# An antibody Fv against a molybdopterin synthase sulfur carrier subunit

The antibody covered a mostly helical surface on the molybdopterin synthase sulfur carrier subunit of Actinopolyspora. Alanines, valines and leucines lay there among arginines, bordered by loops carrying acidic residues, prolines and glycines. All structures and outcomes described here were computed, and none was checked by experiment.

Target sequence: MEPERNVPTSRPEHAGGAATDSPERAPSGGVRVLVRYFAGARAAAGTAEENVEVTPAEADSGVTVSDVLRQVLAAHDARLGRVVAACSFLVDGVAVRDESTPVSDGSEVDVLPPFAGG

Starting design: VH: QVQLKESGPGLVAPSQSLSITCTVSGFSLTDDDVSWIRQPPGKGLEWLGVILFVDQIHYNSAFLSRLSISKDNSKSQVFLKMNSLQTDDTAIYYCVRLEYVGMDVWGAGTTVTVSS VL: DVLMTQTPLSLPVSLGDQASISCRSSQSLLGLDGNTYLEWYLQKPGQSPQLLIYKVSNRFSGVPDRFSGSGSGTDFTLKINRVEAEDLGLYYCFQLSRGSWTFGGGTKLEIK

Predicted complex (target, then binder):
């Protein structure tokens, strides 16, 4: 099994804890997202999935995949960051081609590590 | 103290395979990644690949067809195998710990000469 | 894959001079997480390389404050404010943001 190449990045700083399951009404522009981790990402995250409340980087802008990733990486240790750097992503089953891909309230983001024969 | 030590064959004939073992101490292979880098004589550094703490591997695309990396967490060993060696594969080969900030601890390297 | 171009290839200096080394990437090194994973390494004669700078501008533990890194996107610079004898050797930039991770071609800092 030879992995496909990916763009690996070092992990960001991390913090413990996960977002609450069903917070009160979020600030304007925030969304609730289910993040699902597969294969090595699941092992690195320590869970198969988590719900996160994500707010946009700028007021009045929508939430993007980049915003979701930044938030989950900040909530985890450095090991997840290393794995995610090499991952691809789906939003509601659709491949992410661009980090600015919008994410809607109730969306699912899947984190897929690379591997040969897929 | 974190240490990595490469052990390789020294001299290898062309068309044969290279096997290098990196033995690590002072950290666990379940916590940190190990990167492989080589340096041909008088030339720059070339990244070969990395094996992540979760056993996932990322290779330099130029070597994808002939390079394999593996590890044994319980023995604290990482393995590099490269097939179809040619004389331009002569180099010092390094294993290196990749942790949060970067490649912070390097082995001393092992010289591999590919010659008839 | 990302090409990393370092200039100059050789940088002769007198001790006490300021030195500046450029590294340019063929693609933006801004990652999905908002970080730029651009590093600088020094290889002193007869030694393994050592990490100097990570994430563009952060000095690794024990690296003197005369070393500074800067840049963004595709253009990055390592500066040495007052060169000392122990600073001589080969400098490499390294990106681990995109594709196969890649080193620059190296810059030799040497006494003129």

Residues are numbered sequentially along each chain, not by an antibody scheme. Each variant was made from, and compared with, the working design, meaning the best one so far.

1. Heavy-chain p.Asp31Ala/p.Ile57Phe was combined with light-chain p.Gly99Asn. Asp31 had grazed target Arg79, while the other two had no stable contact. The variant was predicted to bind more weakly and was dropped. It could not be placed reliably on the target, so the cause remained unclear.

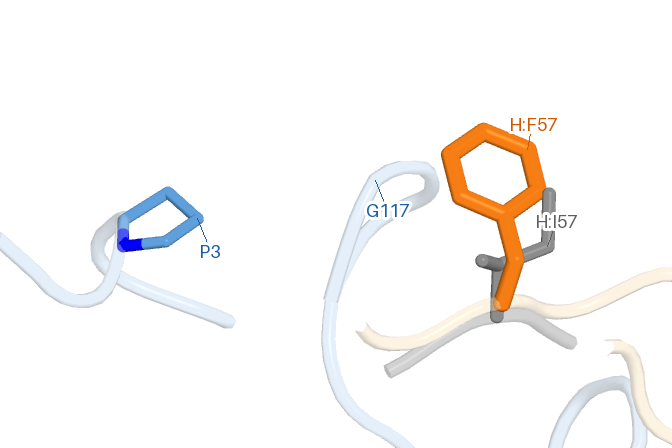
Heavy-chain p.Ile57Phe is shown with target Pro3 and Gly117, with the old side chain gray, the new one orange and target residues blue. Only one of the repeated predictions is pictured each time, with dashes for its possible hydrogen bonds; some don't hold up in repeat predictions, and the text doesn't count them.

2. Heavy-chain p.Phe53Ala/p.Tyr100Phe altered two aromatic residues: Phe53 had rested against target Ala44 and Arg79, and Tyr100 against target Ala78. The pair was expected to hurt. No dependable pose emerged, but losing the Phe53 ring may have removed useful nonpolar surface.

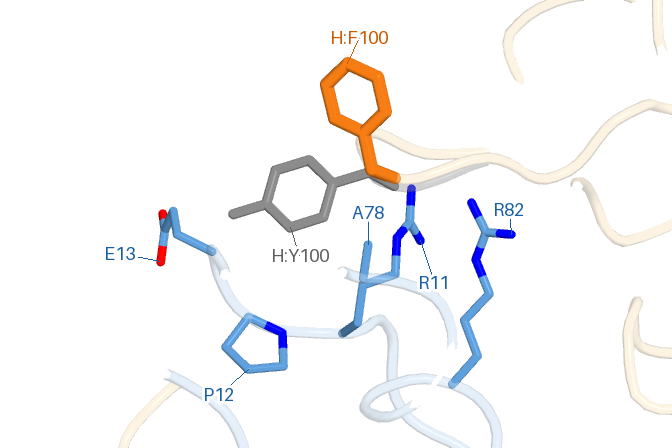
Heavy-chain p.Tyr100Phe is overlaid on the earlier design's pose, with target residues including Ala78 and Arg82.

3. Heavy-chain p.Val101Met lengthened a CDR-H3 residue that had no lasting target contact. Predicted binding stayed about the same, and valine was retained. The pose shifted and methionine brushed target Arg82, apparently too lightly to matter.

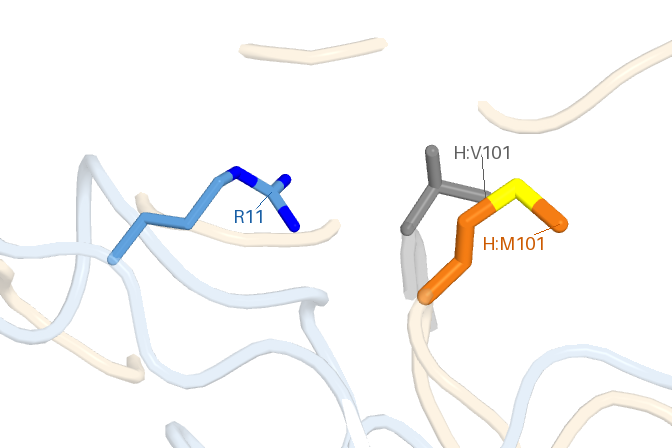
Heavy-chain p.Val101Met is shown with target Arg11.

4. Heavy-chain p.Val101Tyr accompanied light-chain p.Asp33Val/p.Trp101Val. Of the old residues, only light-chain Asp33 had a consistent partner, target Leu73. This variant was predicted to bind more weakly. Its pose was uncertain, and no single change could be blamed.

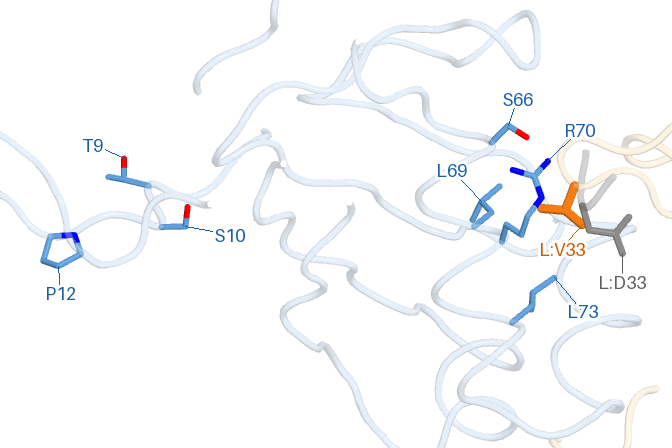
Light-chain p.Asp33Val appears with target residues including Leu69, Arg70 and Leu73.

5. Heavy-chain p.Leu52Arg/p.Val54Thr came with light-chain p.Ser100Arg. Leu52 had touched target Val83, and Val54 had covered target Gly40, Ala43 and Ala44; Ser100 had no regular partner. The combination was expected to hurt greatly. No trustworthy pose was found, though burying charged and polar groups against this nonpolar patch would plausibly be costly.

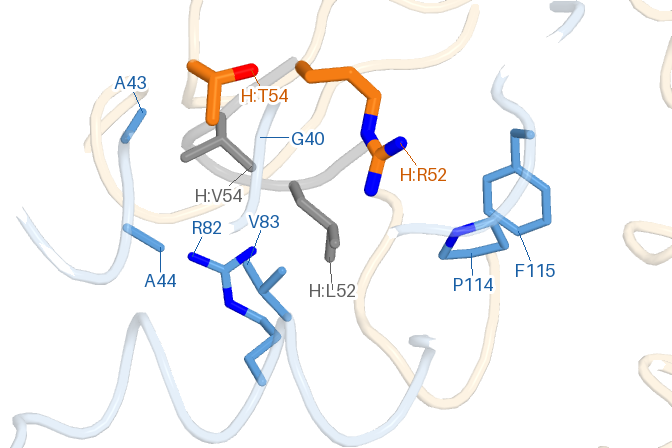
Heavy-chain p.Leu52Arg/p.Val54Thr is shown with target residues including Gly40, Ala43, Ala44 and Val83.

6. Heavy-chain p.Leu98Gly removed a CDR-H3 side chain that had only skimmed target Arg82. Predicted binding weakened, so the starting sequence remained the working design. The variant had no reliable pose; glycine may have loosened the loop or left a cavity.

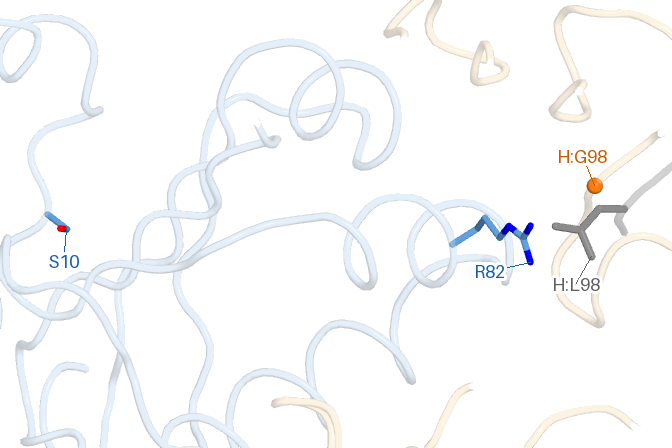
Heavy-chain p.Leu98Gly appears with target Ser10 and Arg82.

7. Heavy-chain p.Gln56Ile/p.Tyr100Asn replaced a CDR-H2 glutamine lying against target Pro113 and the CDR-H3 tyrosine against target Ala78. The variant was predicted to bind far more tightly and became the working design. In a shifted pose, Ile56 met target Pro114, while Asn100 touched target Asp77 and hydrogen-bonded to the Ala78 backbone. Heavy-chain Leu52 gained target Arg82, and light-chain Leu32 traded target Leu69 and Phe89 for Ala85. Isoleucine probably suited the nonpolar proline ring, and the short amide the exposed backbone, but their contributions could not be separated.

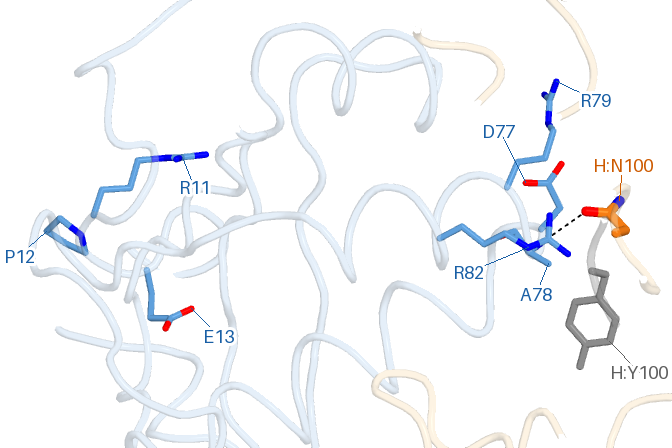
Heavy-chain p.Tyr100Asn is shown with target residues including Asp77, Ala78, Arg79 and Arg82.

8. Heavy-chain p.His58Arg changed a CDR-H2 residue with no persistent target contact. It was expected to help and was carried forward. The longer arginine just reached target Ala85 and Ala86. That reach may have mattered, although such faint contacts hardly explained the gain.

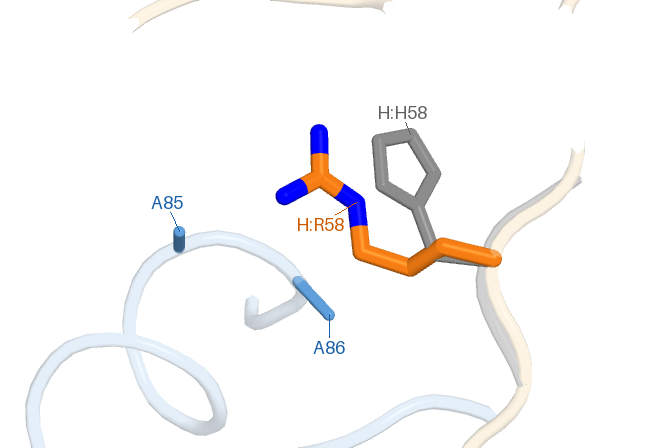
Heavy-chain p.His58Arg appears with target Ala85 and Ala86.

9. Heavy-chain p.Leu52Asp/p.Asn100Ala was joined by light-chain p.Leu32Asn. Leu52 had leaned on target Arg82 and Val83, and Leu32 on target Val84 and Ala85; Asn100 by then only grazed target Asp77, Ala78 and Arg82. The variant was predicted to bind far more weakly. Asp52 scarcely reached target Val83, Ala100 touched target Asp77, and Asn32 hydrogen-bonded to target Glu99. The new bond probably could not repay the loss of both leucines' packing.

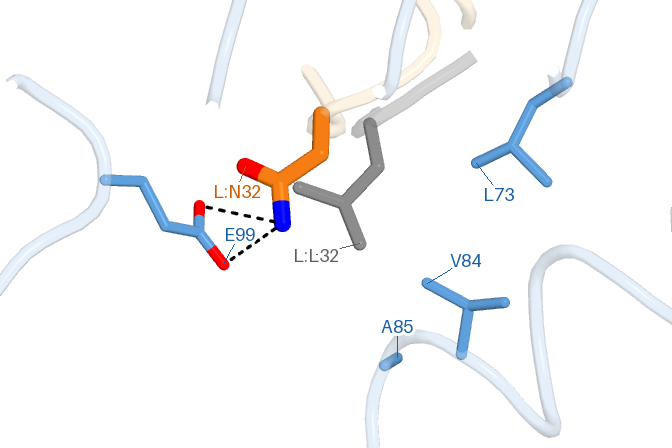
Light-chain p.Leu32Asn is shown with target Leu73, Val84, Ala85 and Glu99.

10. Light-chain p.Gly99Ser added a side chain at a CDR-L3 position without a stable target partner. The change was expected to hurt and was set aside. Serine found no partner either, while heavy-chain Ile56 gained target Pro113 and light-chain Tyr37 lost target Ala78. These contacts offered no clear explanation.

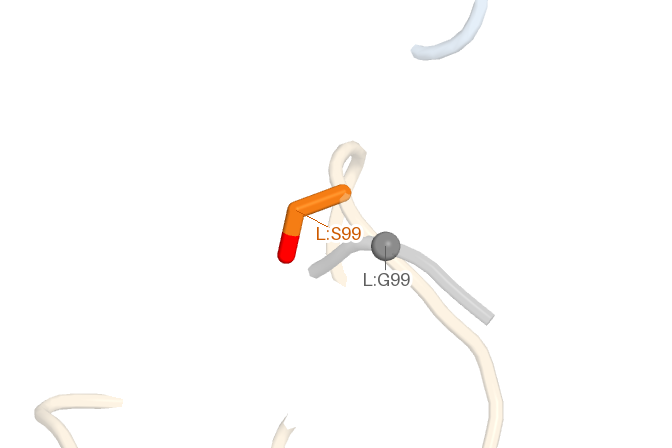
Light-chain p.Gly99Ser is shown with the old binder laid onto the new pose and no target residue near enough to draw.

11. Heavy-chain p.Phe53Gln/p.Glu99Tyr/p.Asn100Glu spanned two loops. Phe53 had packed against target Ala44 and Arg79, Glu99 had made a backbone hydrogen bond to target Arg82, and Asn100 had lightly touched target Asp77, Ala78 and Arg82. Much weaker binding was predicted. Tyr99 kept the backbone bond, but Gln53 made only glancing contacts and Glu100 sat close to target Asp77. Lost aromatic packing and repulsion between the acids were both likely contributors.

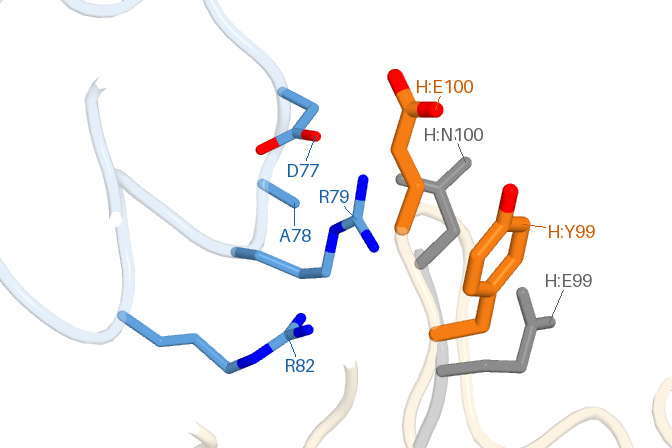
Heavy-chain p.Glu99Tyr/p.Asn100Glu appears with target Asp77, Ala78, Arg79 and Arg82.

12. Heavy-chain p.Asp55Gly was combined with light-chain p.Tyr37Leu/p.Gly99Ser. Only Tyr37 had held a steady contact, with target Ala78. The variant was predicted to bind more tightly, and all three changes entered the working design. Gly55 and Leu37 had no lasting contacts, and Ser99 brushed target Ala85. Elsewhere, heavy-chain Arg58 settled against target Ala86 and hydrogen-bonded to its backbone, while light-chain Leu32 regained target Leu69. The benefit therefore seemed indirect. Since Ser99 alone had been unfavorable, the gain presumably required one or both of its companions.

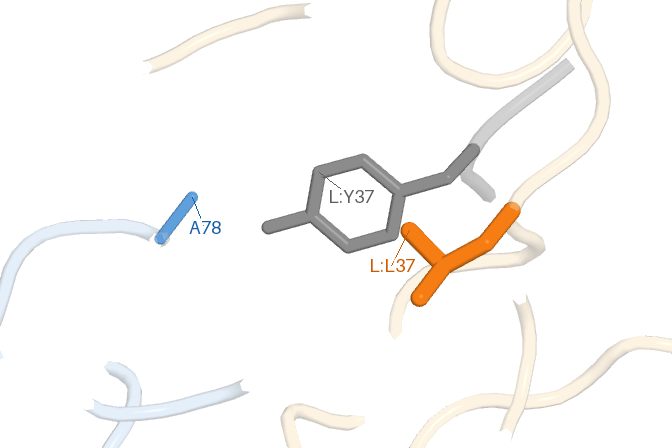
Light-chain p.Tyr37Leu is shown with target Ala78.

13. Heavy-chain p.Asp33Gly replaced the CDR-H1 aspartate that had formed a salt bridge with target Arg82. This single change was expected to hurt severely, and no dependable pose remained. Glycine cannot pair with arginine's charge, so the result suggested that the bridge anchored the interface.

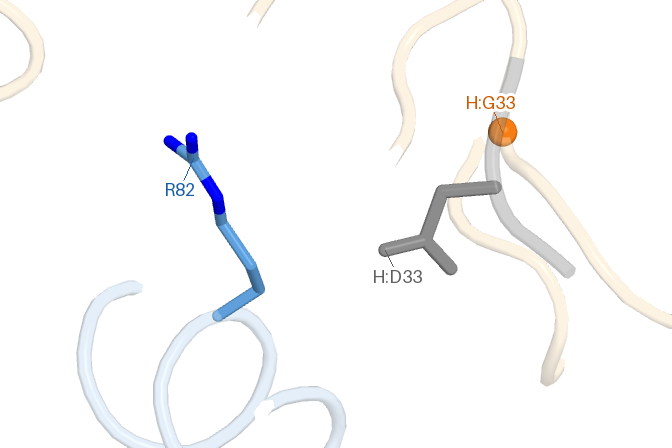
Heavy-chain p.Asp33Gly appears with target Arg82.

14. Heavy-chain p.Leu98Tyr and light-chain p.Asp33Phe introduced rings where leucine had packed against target Arg82 and aspartate against target Leu73. The variant was predicted to bind far more weakly. Tyr98 still met Arg82, and Phe33 spread over target Leu69, Leu73, Val84 and Ala85, with a backbone hydrogen bond to Arg70. Other hydrogen bonds appeared too, but light-chain Leu32 lost target Val84 and Ala85, and heavy-chain Arg58 lost its bond to target Ala86. The added bulk may have displaced better interactions than it supplied.

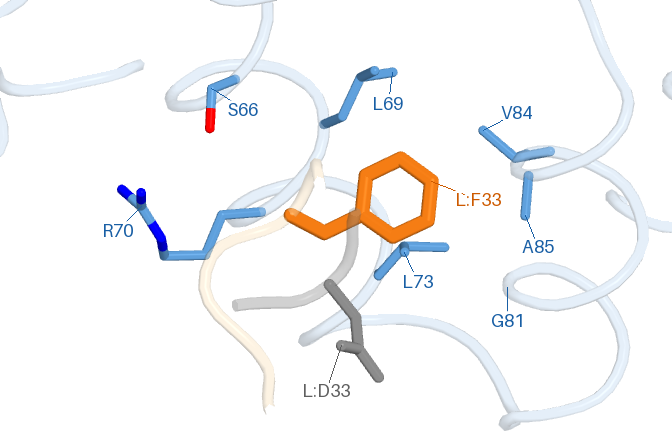
Light-chain p.Asp33Phe is shown with the old binder laid onto the new pose, among target residues including Leu69, Arg70, Leu73, Val84 and Ala85.

15. Heavy-chain p.Phe53Leu/p.Ile57Trp altered the ring lying on target Ala44 and Arg79 and an isoleucine that just reached target Gly118. The pair was expected to hurt greatly and gave no reliable pose. Leucine may have been a poor substitute for the flat ring, or tryptophan too bulky.

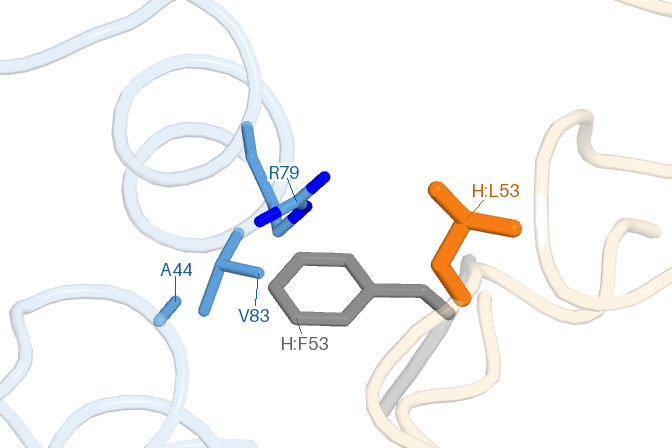
Heavy-chain p.Phe53Leu appears with target Ala44, Arg79 and Val83.

16. Heavy-chain p.Leu52His/p.Ile56Asp came with light-chain p.Leu32Gly. Leu52 had contacted target Arg82 and Val83, Ile56 target Pro114, and Leu32 target Leu69, Val84 and Ala85. Far weaker binding was predicted, and the working design stood. The pose was unresolved, but stripping nonpolar packing from three sites was a plausible cause.

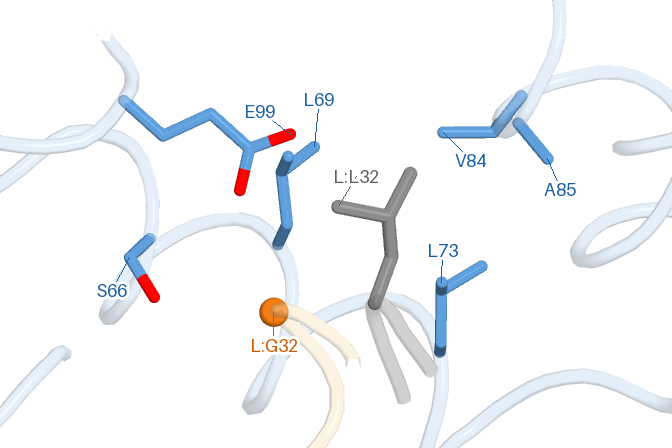
Light-chain p.Leu32Gly is shown with target residues including Leu69, Val84 and Ala85.

The best design overall was variant 12, carrying heavy-chain p.Asp55Gly/p.Gln56Ile/p.His58Arg/p.Tyr100Asn and light-chain p.Tyr37Leu/p.Gly99Ser. It was predicted to bind far more tightly than the starting design, with a confidently modelled interface.

Final design: VH: QVQLKESGPGLVAPSQSLSITCTVSGFSLTDDDVSWIRQPPGKGLEWLGVILFVGIIRYNSAFLSRLSISKDNSKSQVFLKMNSLQTDDTAIYYCVRLENVGMDVWGAGTTVTVSS VL: DVLMTQTPLSLPVSLGDQASISCRSSQSLLGLDGNTLLEWYLQKPGQSPQLLIYKVSNRFSGVPDRFSGSGSGTDFTLKINRVEAEDLGLYYCFQLSRSSWTFGGGTKLEIK

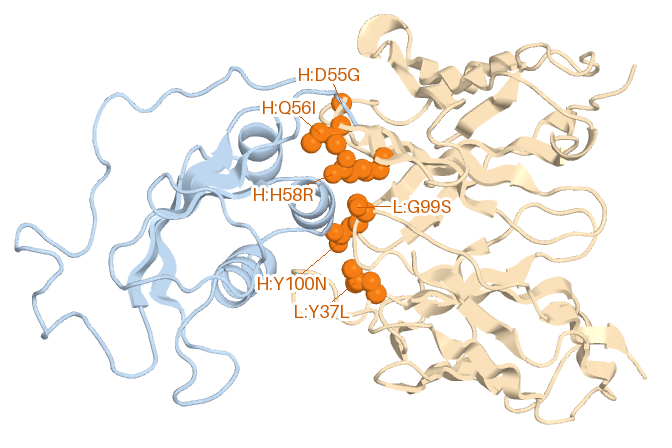
The whole final complex is shown with the target pale blue, the binder pale orange and side chains that differ from the start as orange spheres.

The predictions favored a binder organized around target Arg82. Heavy-chain Asp33 supplied the opposite charge and heavy-chain Glu99 a backbone hydrogen bond, while heavy-chain Leu52 and Leu98 and light-chain Trp101 packed around it. Beyond that center, they favored nonpolar side chains: an aromatic ring at heavy-chain 53 against target Ala44 and Arg79, and aliphatic residues at heavy-chain 52, 54 and 56 against target Val83, Gly40 and Pro114, respectively. Light-chain Leu32 did similar work on target Leu69, Val84 and Ala85.

Polar contacts completed the modelled interface, with heavy-chain Asn100 and Arg58 bonding to the target backbone at Ala78 and Ala86. Light-chain Arg98, which was never varied, formed a salt bridge with target Glu99. Single changes argued against glycine at heavy-chain 33 or 98. With less certainty, because the changes came in groups, the predictions also disfavored replacing heavy-chain Phe53, making the nonpolar positions polar, placing an acid beside target Asp77, and adding rings at heavy-chain 98 and light-chain 33 together.